The target is the (S)-ureidoglycine aminohydrolase cupin domain-containing protein from Roseobacteraceae.

Target sequence: MTAAAGQGAFCPQTDIPNPETPMSLLVPLDPSPDFAPKEATAAPERLLEGAPSFKTWELDTALAEAAKWGKIRTGIWEATAGKTISIKGETFEFCHILSGRCEISEDGGETHVFGAGDSFVMKPGFTGSRNTLETVKKIFVIAS

Starting minibinder: NEQEEIEKRFEELREIKAPLSQIAYHSKDKKLRKEAKKLALEYFEIEEELVKDDEELQFRARQ

In silico complex, binder last:
């Protein structure tokens, strides 16, 4: 017989689960988020061409939890056309392009073009530039 | 206060890096581009250390 209080609540002190307020370690990523993004424009020290604007939707659980080697951030990012410097420092970044088209150029290396369905990694120490050709929307995972 | 000093230094670093970045990518002088890029990267490293414990500044820095 389930206790009447909370009817199976997920209260902090309860031994009885509350199915109406579930806590989950599985967090879906909606590629079209319905909450407000953080908005920004290119930092002056990174801006090379155009006037790109950025929208970032982060999953809030990434801010509350830290991985063994640092903080993991995940979310959706959108950028309008323009060219900016890309410097990763000690940051690792995985990207999956949902829509749009961009060029990623490595200093002293090659330029790659990415569009919908493509994925890539920028390792710590990467320096180069991103040239957004058509508004890009991407899934990102950042470890720093 | 300490937070105001970090914010002030963050803005000073951006003011230093912006012209270096323009030179590093737009100057017609190959040697000047190379030297400006080297300096800009050093200032980006200083910034990374400055903001390592401040998530808001980290977000602003990577835009």
């Amino acid at each position: 017989m389930t206790a009447a209080a909370g009817q199976g609540a997920f209260c902090p002190q309860t031994d009885i689960p509350n199915p109406e307020t579930p806590m989950s370690l599985l967090v879906p990523l909606d590629p079209s988020p319905d909450f407000a993004p953080k908005e920004a424009t290119a930092a002056p020290e990174r801006l090379l061409e155009g006037a790109p604007s950025f929208k970032t939707w982060e999953l809030d659980t990434a801010l509350a939890e830290a991985a063994k080697w640092g903080k993991i951030r995940t979310g959706i990012w959108e950028a309008t056309a323009g060219k900016t410097i890309s410097i990763k420092g000690e940051t690792f970044e995985f990207c999956h392009i949902l829509s749009g088209r961009c060029e990623i150029s490595e200093d002293g290396g090659e330029t790659h073009v990415f569009g919908a369905g493509d994925s890539f990694v920028m390792k710590p120490g990467f320096t180069g530039s991103r040239n957004t050709l058509e508004t890009v929307k991407k899934i990102f995972v950042i470890a720093s | 206060n300490e937070q105001e000093e970090i914010e002030k230094r963050f803005e000073e670093l951006r003011e230093i890096k912006a012209p270096l970045s323009q030179i590093a990518y737009h100057s017609k002088d190959k040697k000047l581009r190379k030297e400006a890029k080297k300096l800009a990267l050093e200032y980006f490293e200083i910034e990374e250390e400055l903001v390592k414990d401040d998530e808001e500044l980290q977000f602003r820095a990577r835009q």

All structures and binding effects here are inferred by computation, not observed in experiments.

Trial 1 puts arginine in place of the binder's Ala18, tyrosine in place of Ala40 and asparagine in place of Arg62. Ala18 rests on target Pro44 and Glu45, binder Ala40 has no lasting partner, and Arg62 pairs with target Glu58 but lies near the positive target Arg73. With these edits, the binder is predicted to grip the target better, and it becomes the working design. Tyr40 reaches from helix 2 to target Glu45, Ile85 and Ile87 and hydrogen-bonds to that glutamate's backbone. Asn62 bonds to target Arg46, while Arg18 keeps alanine's partners. Filling space and easing repulsion may both help.

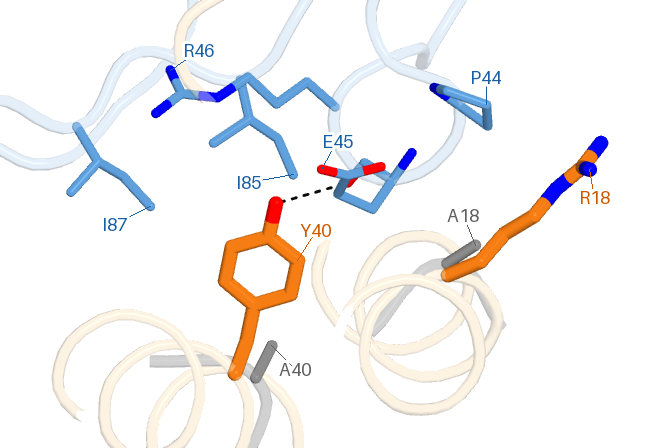
Tyrosine in place of Ala40 and arginine in place of Ala18, with old side chains gray, new ones orange, and target residues including Glu45, Ile85 and Ile87 blue. Only one of the repeated predictions is pictured each time, with dashes for its possible hydrogen bonds; the discussion ignores those that don't recur across predictions.

Trial 2 puts leucine in place of Lys17, asparagine in place of His26 and isoleucine in place of Gln58. On helix 1, Lys17 leans on target Glu45, and His26 touches target Leu48 and bonds to its backbone. Gln58, on helix 3, has no regular partner. The prediction is improved binding, and all three edits are carried forward. Leu17 still meets target Glu45, Asn26 only grazes target Leu48, and Ile58 stays free, so the contacts leave the gain unexplained.

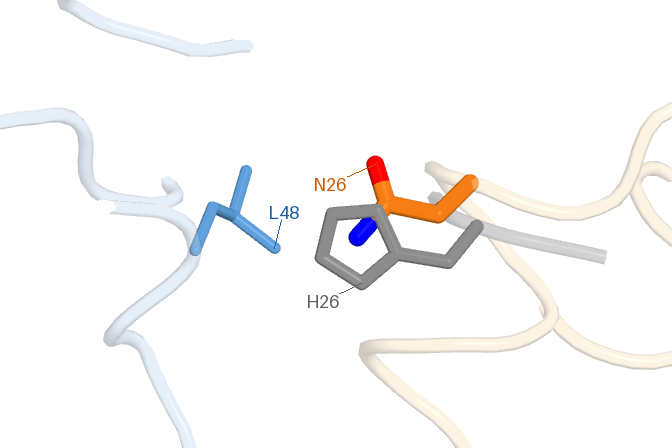
Asparagine in place of His26, beside target Leu48.

Trial 3 tries leucine in place of Phe10, asparagine in place of Arg18 and tyrosine in place of Phe44. Phe10 brushes target Glu45, Arg18 rests on target Pro44, and Phe44 lies against target Arg46 and Ile87. In this mutant, modelled binding is greatly diminished. Leu10 loses contact, Asn18 bonds to the target's Glu45 backbone, Tyr44 bonds to target Arg46, and the binder shifts position. Satisfying the new polar groups may cost it a better overall fit.

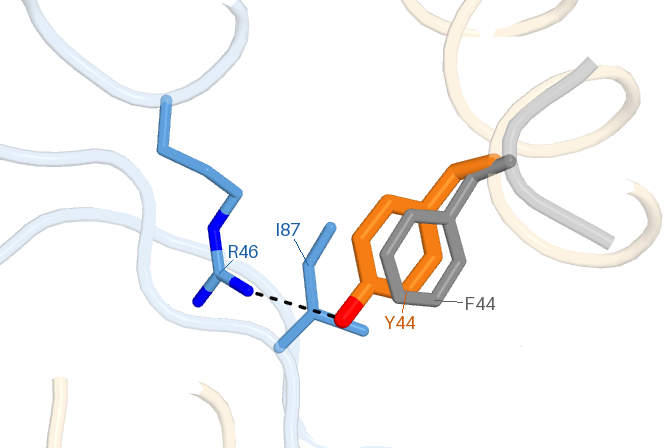
Tyrosine in place of Phe44, with target Arg46 and Ile87.

Trial 4 puts histidine in place of Tyr25, lysine in place of Ala61 and methionine in place of Gln63. Tyr25 covers target Leu48 and Ile85 and bonds to target Asp107, Ala61's backbone bonds to target Arg46, and the terminal Gln63 lies on target Ala40, Ala42 and Phe54. Predicted binding is far worse than that of the working design. No reliable bound arrangement emerges, perhaps because separate anchors change at once.

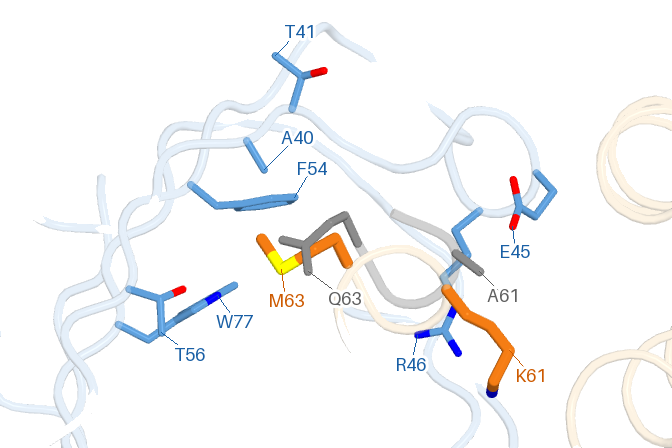
Methionine in place of Gln63 and lysine in place of Ala61, with target Ala40, Arg46 and Phe54.

Trial 5 has glutamate in place of Arg14, phenylalanine in place of Leu17 and tyrosine in place of Glu47. The old residues surround target Glu45: Arg14 forms a salt bridge with it, Leu17 presses against it, and Glu47 brings a like charge close. The variant shows a large loss in computed affinity. Glu14 leaves the interface, while Phe17 touches that target glutamate and Tyr47 skims it. Reversing the salt bridge's positive charge is a likely cause, though it isn't tested alone.

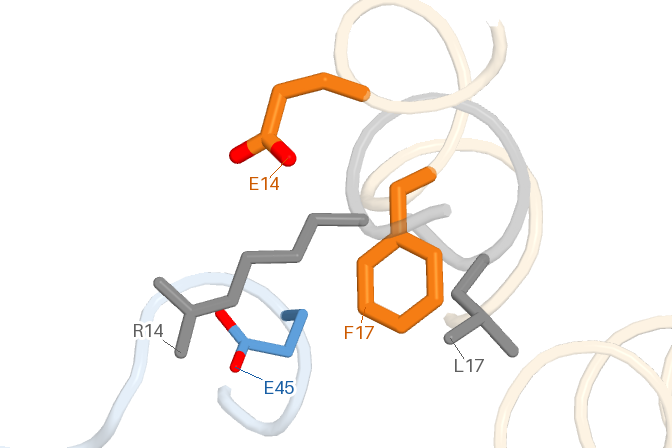
Glutamate in place of Arg14 and phenylalanine in place of Leu17 near target Glu45, with the old binder laid onto the new pose.

Trial 6 uses histidine in place of Arg14, phenylalanine in place of Leu17 and leucine in place of Gln22. Arg14 and Leu17 meet target Glu45, and Gln22 hydrogen-bonds to the backbone of target Leu47. With these edits, the binder is expected to grip far worse. Its placement is too uncertain to assign contacts, but mostly neutral histidine is a poor salt-bridge partner, and leucine's side chain cannot hydrogen-bond.

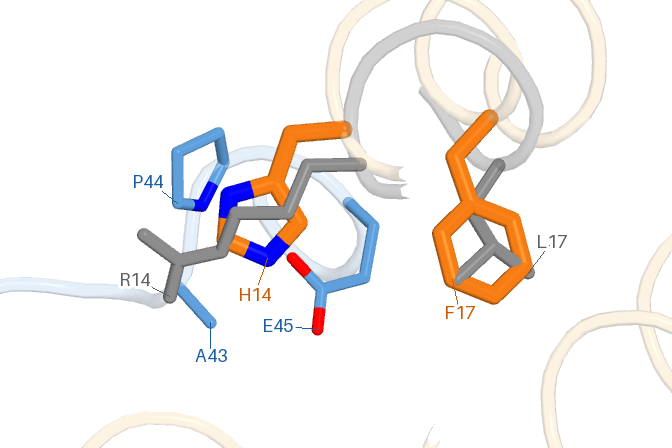
Histidine in place of Arg14 and phenylalanine in place of Leu17, with target Ala43, Pro44 and Glu45.

Trial 7 puts alanine in place of Arg18, which rests on target Pro44. The model gives essentially unaltered binding, and the working design keeps arginine. Alanine reaches the same proline, suggesting that the long, charged side chain adds little.

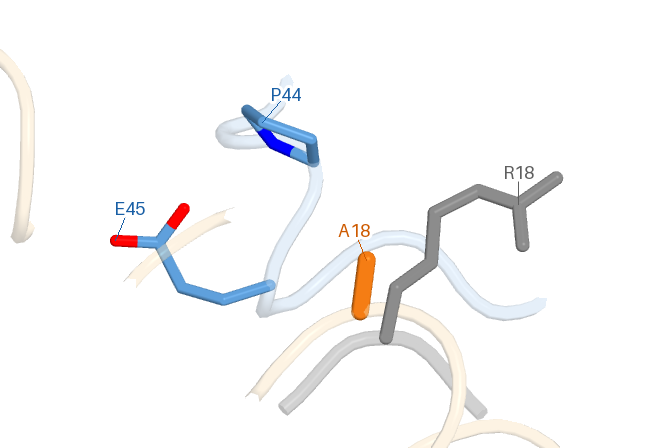
Alanine in place of Arg18, beside target Pro44 and Glu45.

Trial 8 puts arginine in place of Leu17, which lies against target Glu45. Predicted binding is diminished in this mutant. Arg17 keeps the contact and even adds a salt bridge. With binder Arg14 already paired to that glutamate, another charge may not repay the cost of shedding its water.

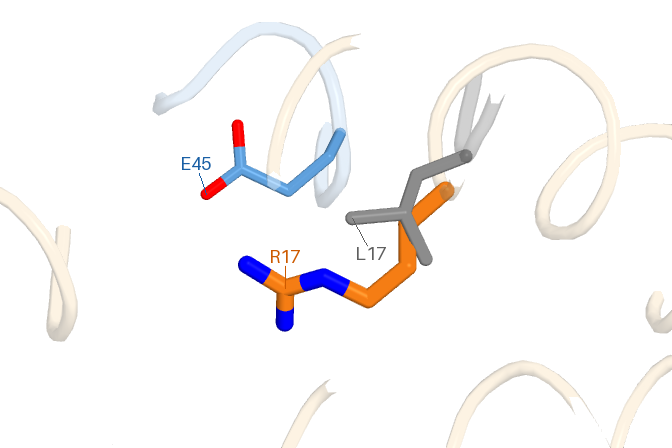
Arginine in place of Leu17, beside target Glu45.

Trial 9 combines lysine in place of Leu17, tyrosine in place of Lys37 and isoleucine in place of Arg60. Leu17 touches target Glu45, Lys37 on helix 2 forms a salt bridge with target Asp107, and Arg60 grazes target Ala43. Modelled binding is much worse than the working design's. Lys17 and Ile60 keep the old partners and Tyr37 hydrogen-bonds to the aspartate, but binder Tyr25 and Gln22 lose their hydrogen bonds to the target. Disturbing this polar network plausibly contributes.

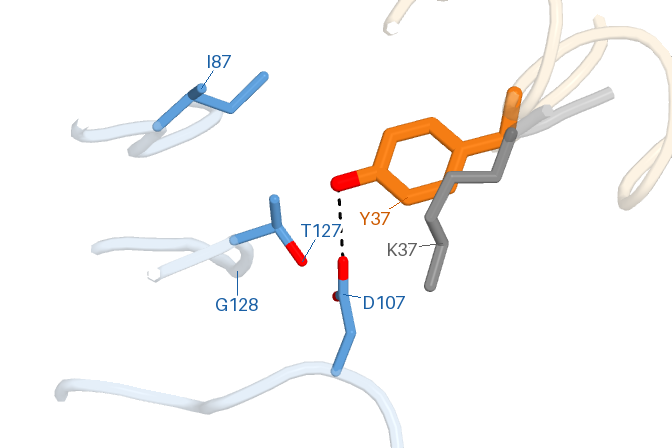
Tyrosine in place of Lys37, with target Ile87, Asp107, Thr127 and Gly128.

Trial 10 puts aspartate in place of Arg60, a helix 3 residue that just reaches target Ala43. The result is a loss in predicted affinity. Asp60 makes the same glancing contact, so the contacts offer no explanation.

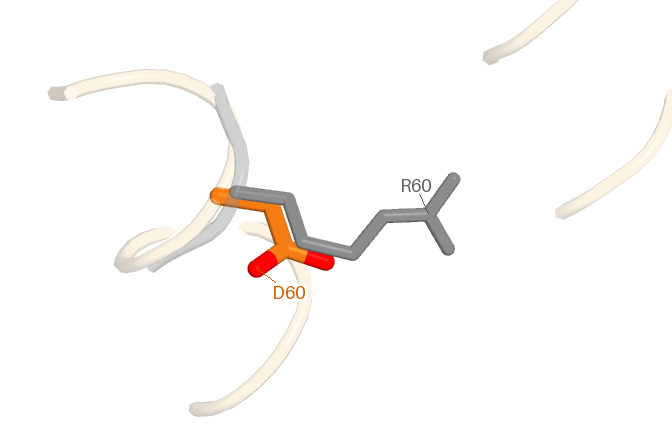
Aspartate in place of Arg60, with no target residue near enough to draw.

Trial 11 has alanine in place of Lys37, tyrosine in place of Glu56 and glutamine in place of Ala61. Lys37 and Glu56 form salt bridges with target Asp107 and Lys38 respectively, and Ala61's backbone bonds to target Arg46. With these edits, the computed grip is far weaker. The model cannot place the binder with confidence, possibly because neither salt bridge can form.

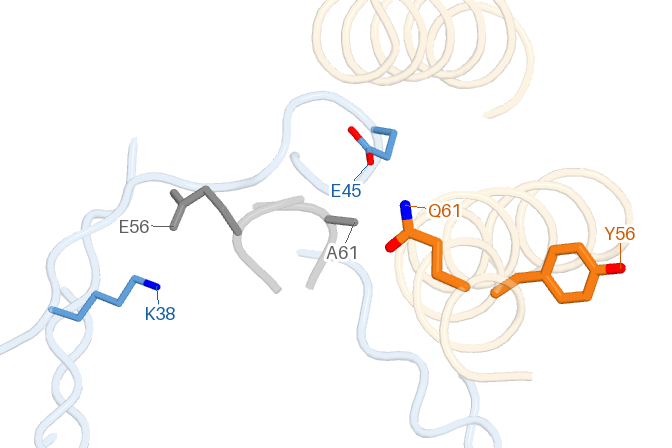
Glutamine in place of Ala61 and tyrosine in place of Glu56 near target Lys38 and Glu45, with the variant laid onto the earlier design's pose.

Trial 12 puts phenylalanine in place of Leu41, on helix 2, where leucine only brushes target Ile87 and Thr127. The model predicts improved binding, and this becomes the working design. Phe41 settles against both strand residues, and binder Asn26 gains a bond to the backbone of target Leu48. The larger ring probably fills a gap that leucine leaves open.

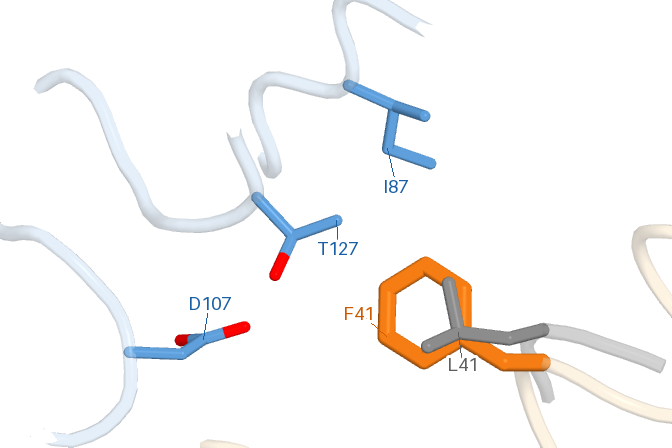
Phenylalanine in place of Leu41, with target Ile87, Asp107 and Thr127.

Trial 13 tries glutamate in place of Leu17, leucine in place of Phe59 and arginine in place of Gln63. Leu17 meets target Glu45, Phe59 covers target Lys38 and Ala40, and Gln63 lies on target Ala40, Ala42 and Phe54. The mutant's expected binding is sharply diminished. Glu17 sits by the negative target Glu45, Leu59 hardly reaches target Lys38, and Arg63 moves to target Ile142, near the positive target Lys138. Repulsion and lost packing could both matter.

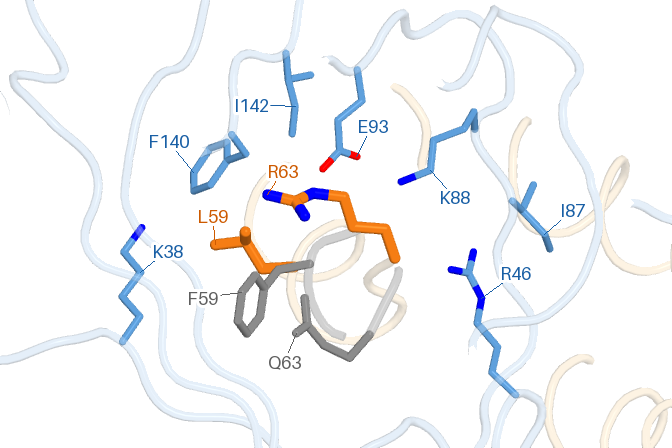
Arginine in place of Gln63 and leucine in place of Phe59, with target residues including Lys38 and Ile142.

Trial 14 again puts alanine in place of Arg18, the neighbour of target Pro44, now with binder Phe41 present. Predicted binding is on par with that of the working design, which stays unchanged. Alanine again touches the proline, so a small side chain seems sufficient.

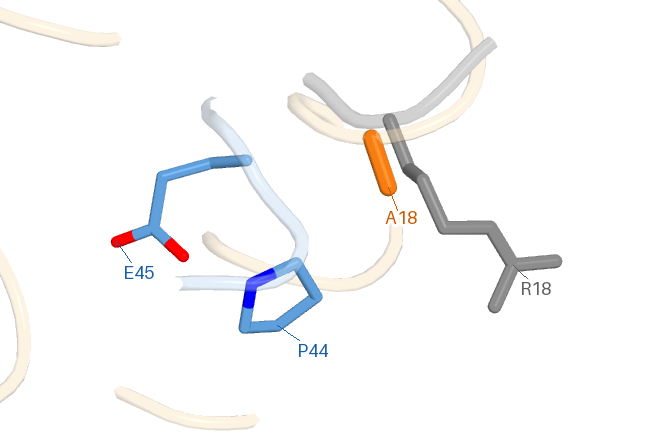
Alanine in place of Arg18, with target Pro44 and Glu45.

Trial 15 puts serine in place of Arg18, methionine in place of Tyr40 and leucine in place of Glu47. Arg18 touches target Pro44, Tyr40 touches target Ile85 and bonds to the target's Glu45 backbone, and Glu47 lies near that glutamate. Computed affinity shows no real change, and the edits are not kept. Met40 only skims target Ile85, but Ser18 bonds to the target's Pro44 backbone and binder Leu47 meets target Glu45 without repulsion. Gains and losses may cancel.

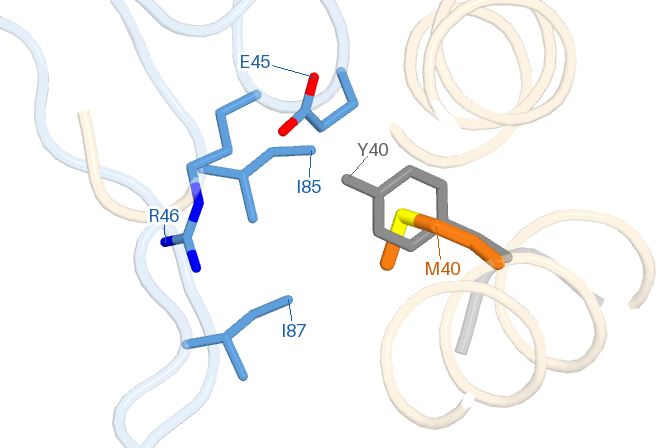
Methionine in place of Tyr40, with target Glu45, Arg46, Ile85 and Ile87.

Trial 16 uses histidine in place of Tyr25, tryptophan in place of Tyr40 and tyrosine in place of Gln63. Tyr25 engages target Leu48, Ile85 and Asp107, Tyr40 meets target Glu45 and Ile85, and Gln63 lies by target Phe54. The prediction is severely impaired binding. Trp40 keeps tyrosine's backbone bond, and Tyr63 adds target Thr56 and Trp77, but His25 trades target Ile85 and Asp107 for target Glu49 and Lys83. Both His25 variants fare badly, which casts suspicion on that edit, although both also alter Gln63.

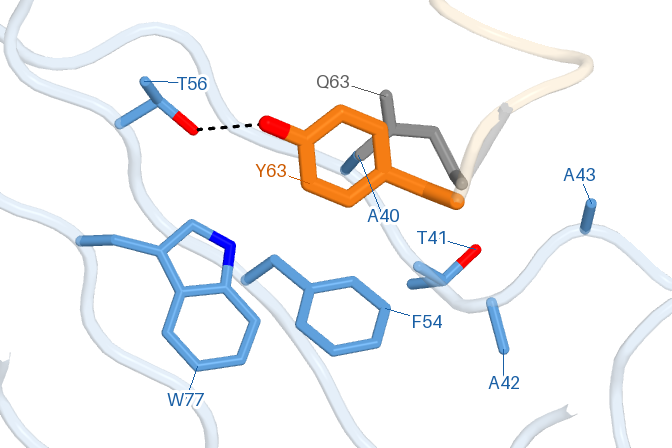
Tyrosine in place of Gln63, with target Ala40, Phe54, Thr56 and Trp77.

Trial 17 has lysine in place of Arg18, serine in place of Ala61 and lysine in place of Gln63. The old residues meet target Pro44, target Arg46 and the patch around target Phe54, respectively. This mutant's modelled binding is diminished. Lys18 and Ser61 preserve their contacts, while Lys63 gives up target Ala42 and Phe54 and makes a backbone bond with target Ala43. That makes the terminal edit the likeliest cause.

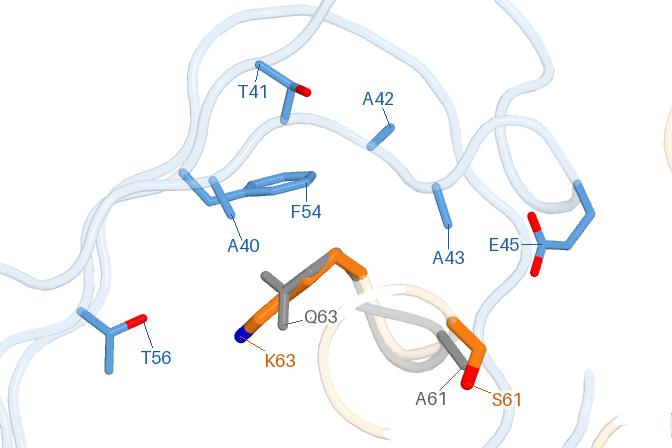
Lysine in place of Gln63 and serine in place of Ala61, with target Ala40, Ala42, Ala43 and Phe54.

Trial 18 puts leucine in place of Asn26 and aspartate in place of both Phe59 and Gln63. Asn26 bonds to the target's Leu48 backbone, while Phe59 and Gln63 together cover target Lys38, Ala40, Ala42 and Phe54. Binding is predicted to be far worse than the working design's. Leu26 touches the same leucine without bonding, Asp59 forms a salt bridge with target Lys38, and Asp63 retains only target Ala40. Short, charged side chains probably cover this largely nonpolar patch poorly.

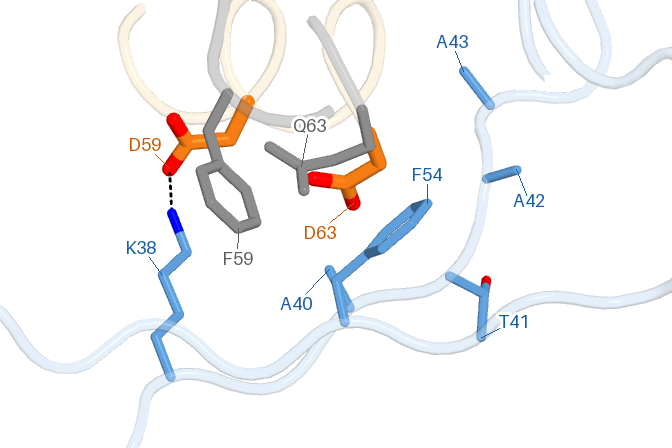
Aspartate in place of both Gln63 and Phe59, with target Lys38, Ala40, Ala42 and Phe54.

Trial 19 puts valine in place of Ser21, a helix 1 residue in light contact with target Glu45, Leu47, Leu48 and Ile85. The variant shows a large loss in expected affinity. Val21 presses on target Glu45, Leu48 and Ile85, but the binder moves, and its Ala61 and Asn62 lose their bonds to target Arg46. The branched side chain seems to act as a wedge in a tight space.

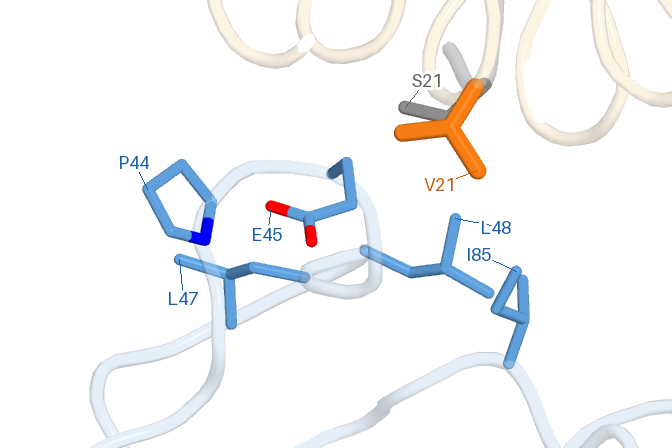
Valine in place of Ser21, with target Glu45, Leu47, Leu48 and Ile85.

The best design overall comes from trial 12 and is predicted to bind far better than the start. It carries Leu17, Arg18, Asn26, Tyr40, Phe41, Ile58 and Asn62.

Final sequence: NEQEEIEKRFEELREILRPLSQIAYNSKDKKLRKEAKKLYFEYFEIEEELVKDDEELIFRANQ

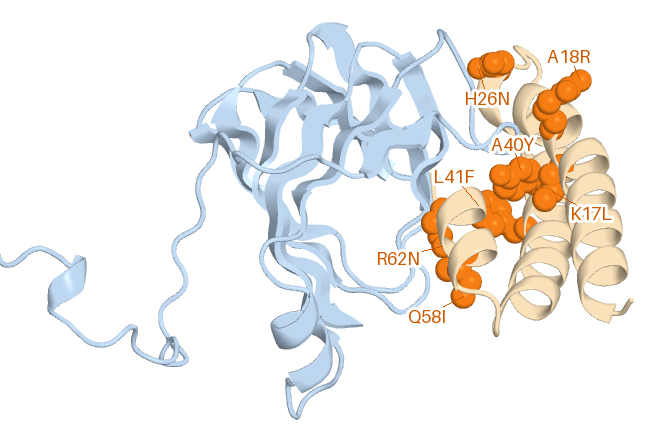
The whole final complex, with the target pale blue, the binder pale orange and side chains that differ from the start as orange spheres.

The predictions favor a binder that surrounds the target's loop from Pro44 to Leu48 and lays aromatic rings on target Ile85 and Ile87. Binder Tyr25, Tyr40, Phe41 and Phe44 supply those rings. Phe41 has the cleanest evidence, while Tyr40 can be replaced when other edits accompany it. Around them, the favored design pairs Arg14 with target Glu45 and Lys37 with target Asp107, and offers the amides of Gln22 and Asn26 to the loop's backbone. At the binder's C-terminal end, Ala61 and Asn62 hold target Arg46, and the uncharged Phe59 and Gln63 cover the patch around target Ala40. Most of these preferences rest on combined edits.

Single edits favor small serine over valine at binder position 21, leucine over arginine at 17 and arginine over aspartate at 60, while 18 accepts alanine or arginine. The predictions argue against acidic side chains at 14 or 17, charges at 59 or 63, and counting on a new salt bridge or hydrogen bond to make up for a disturbed fit.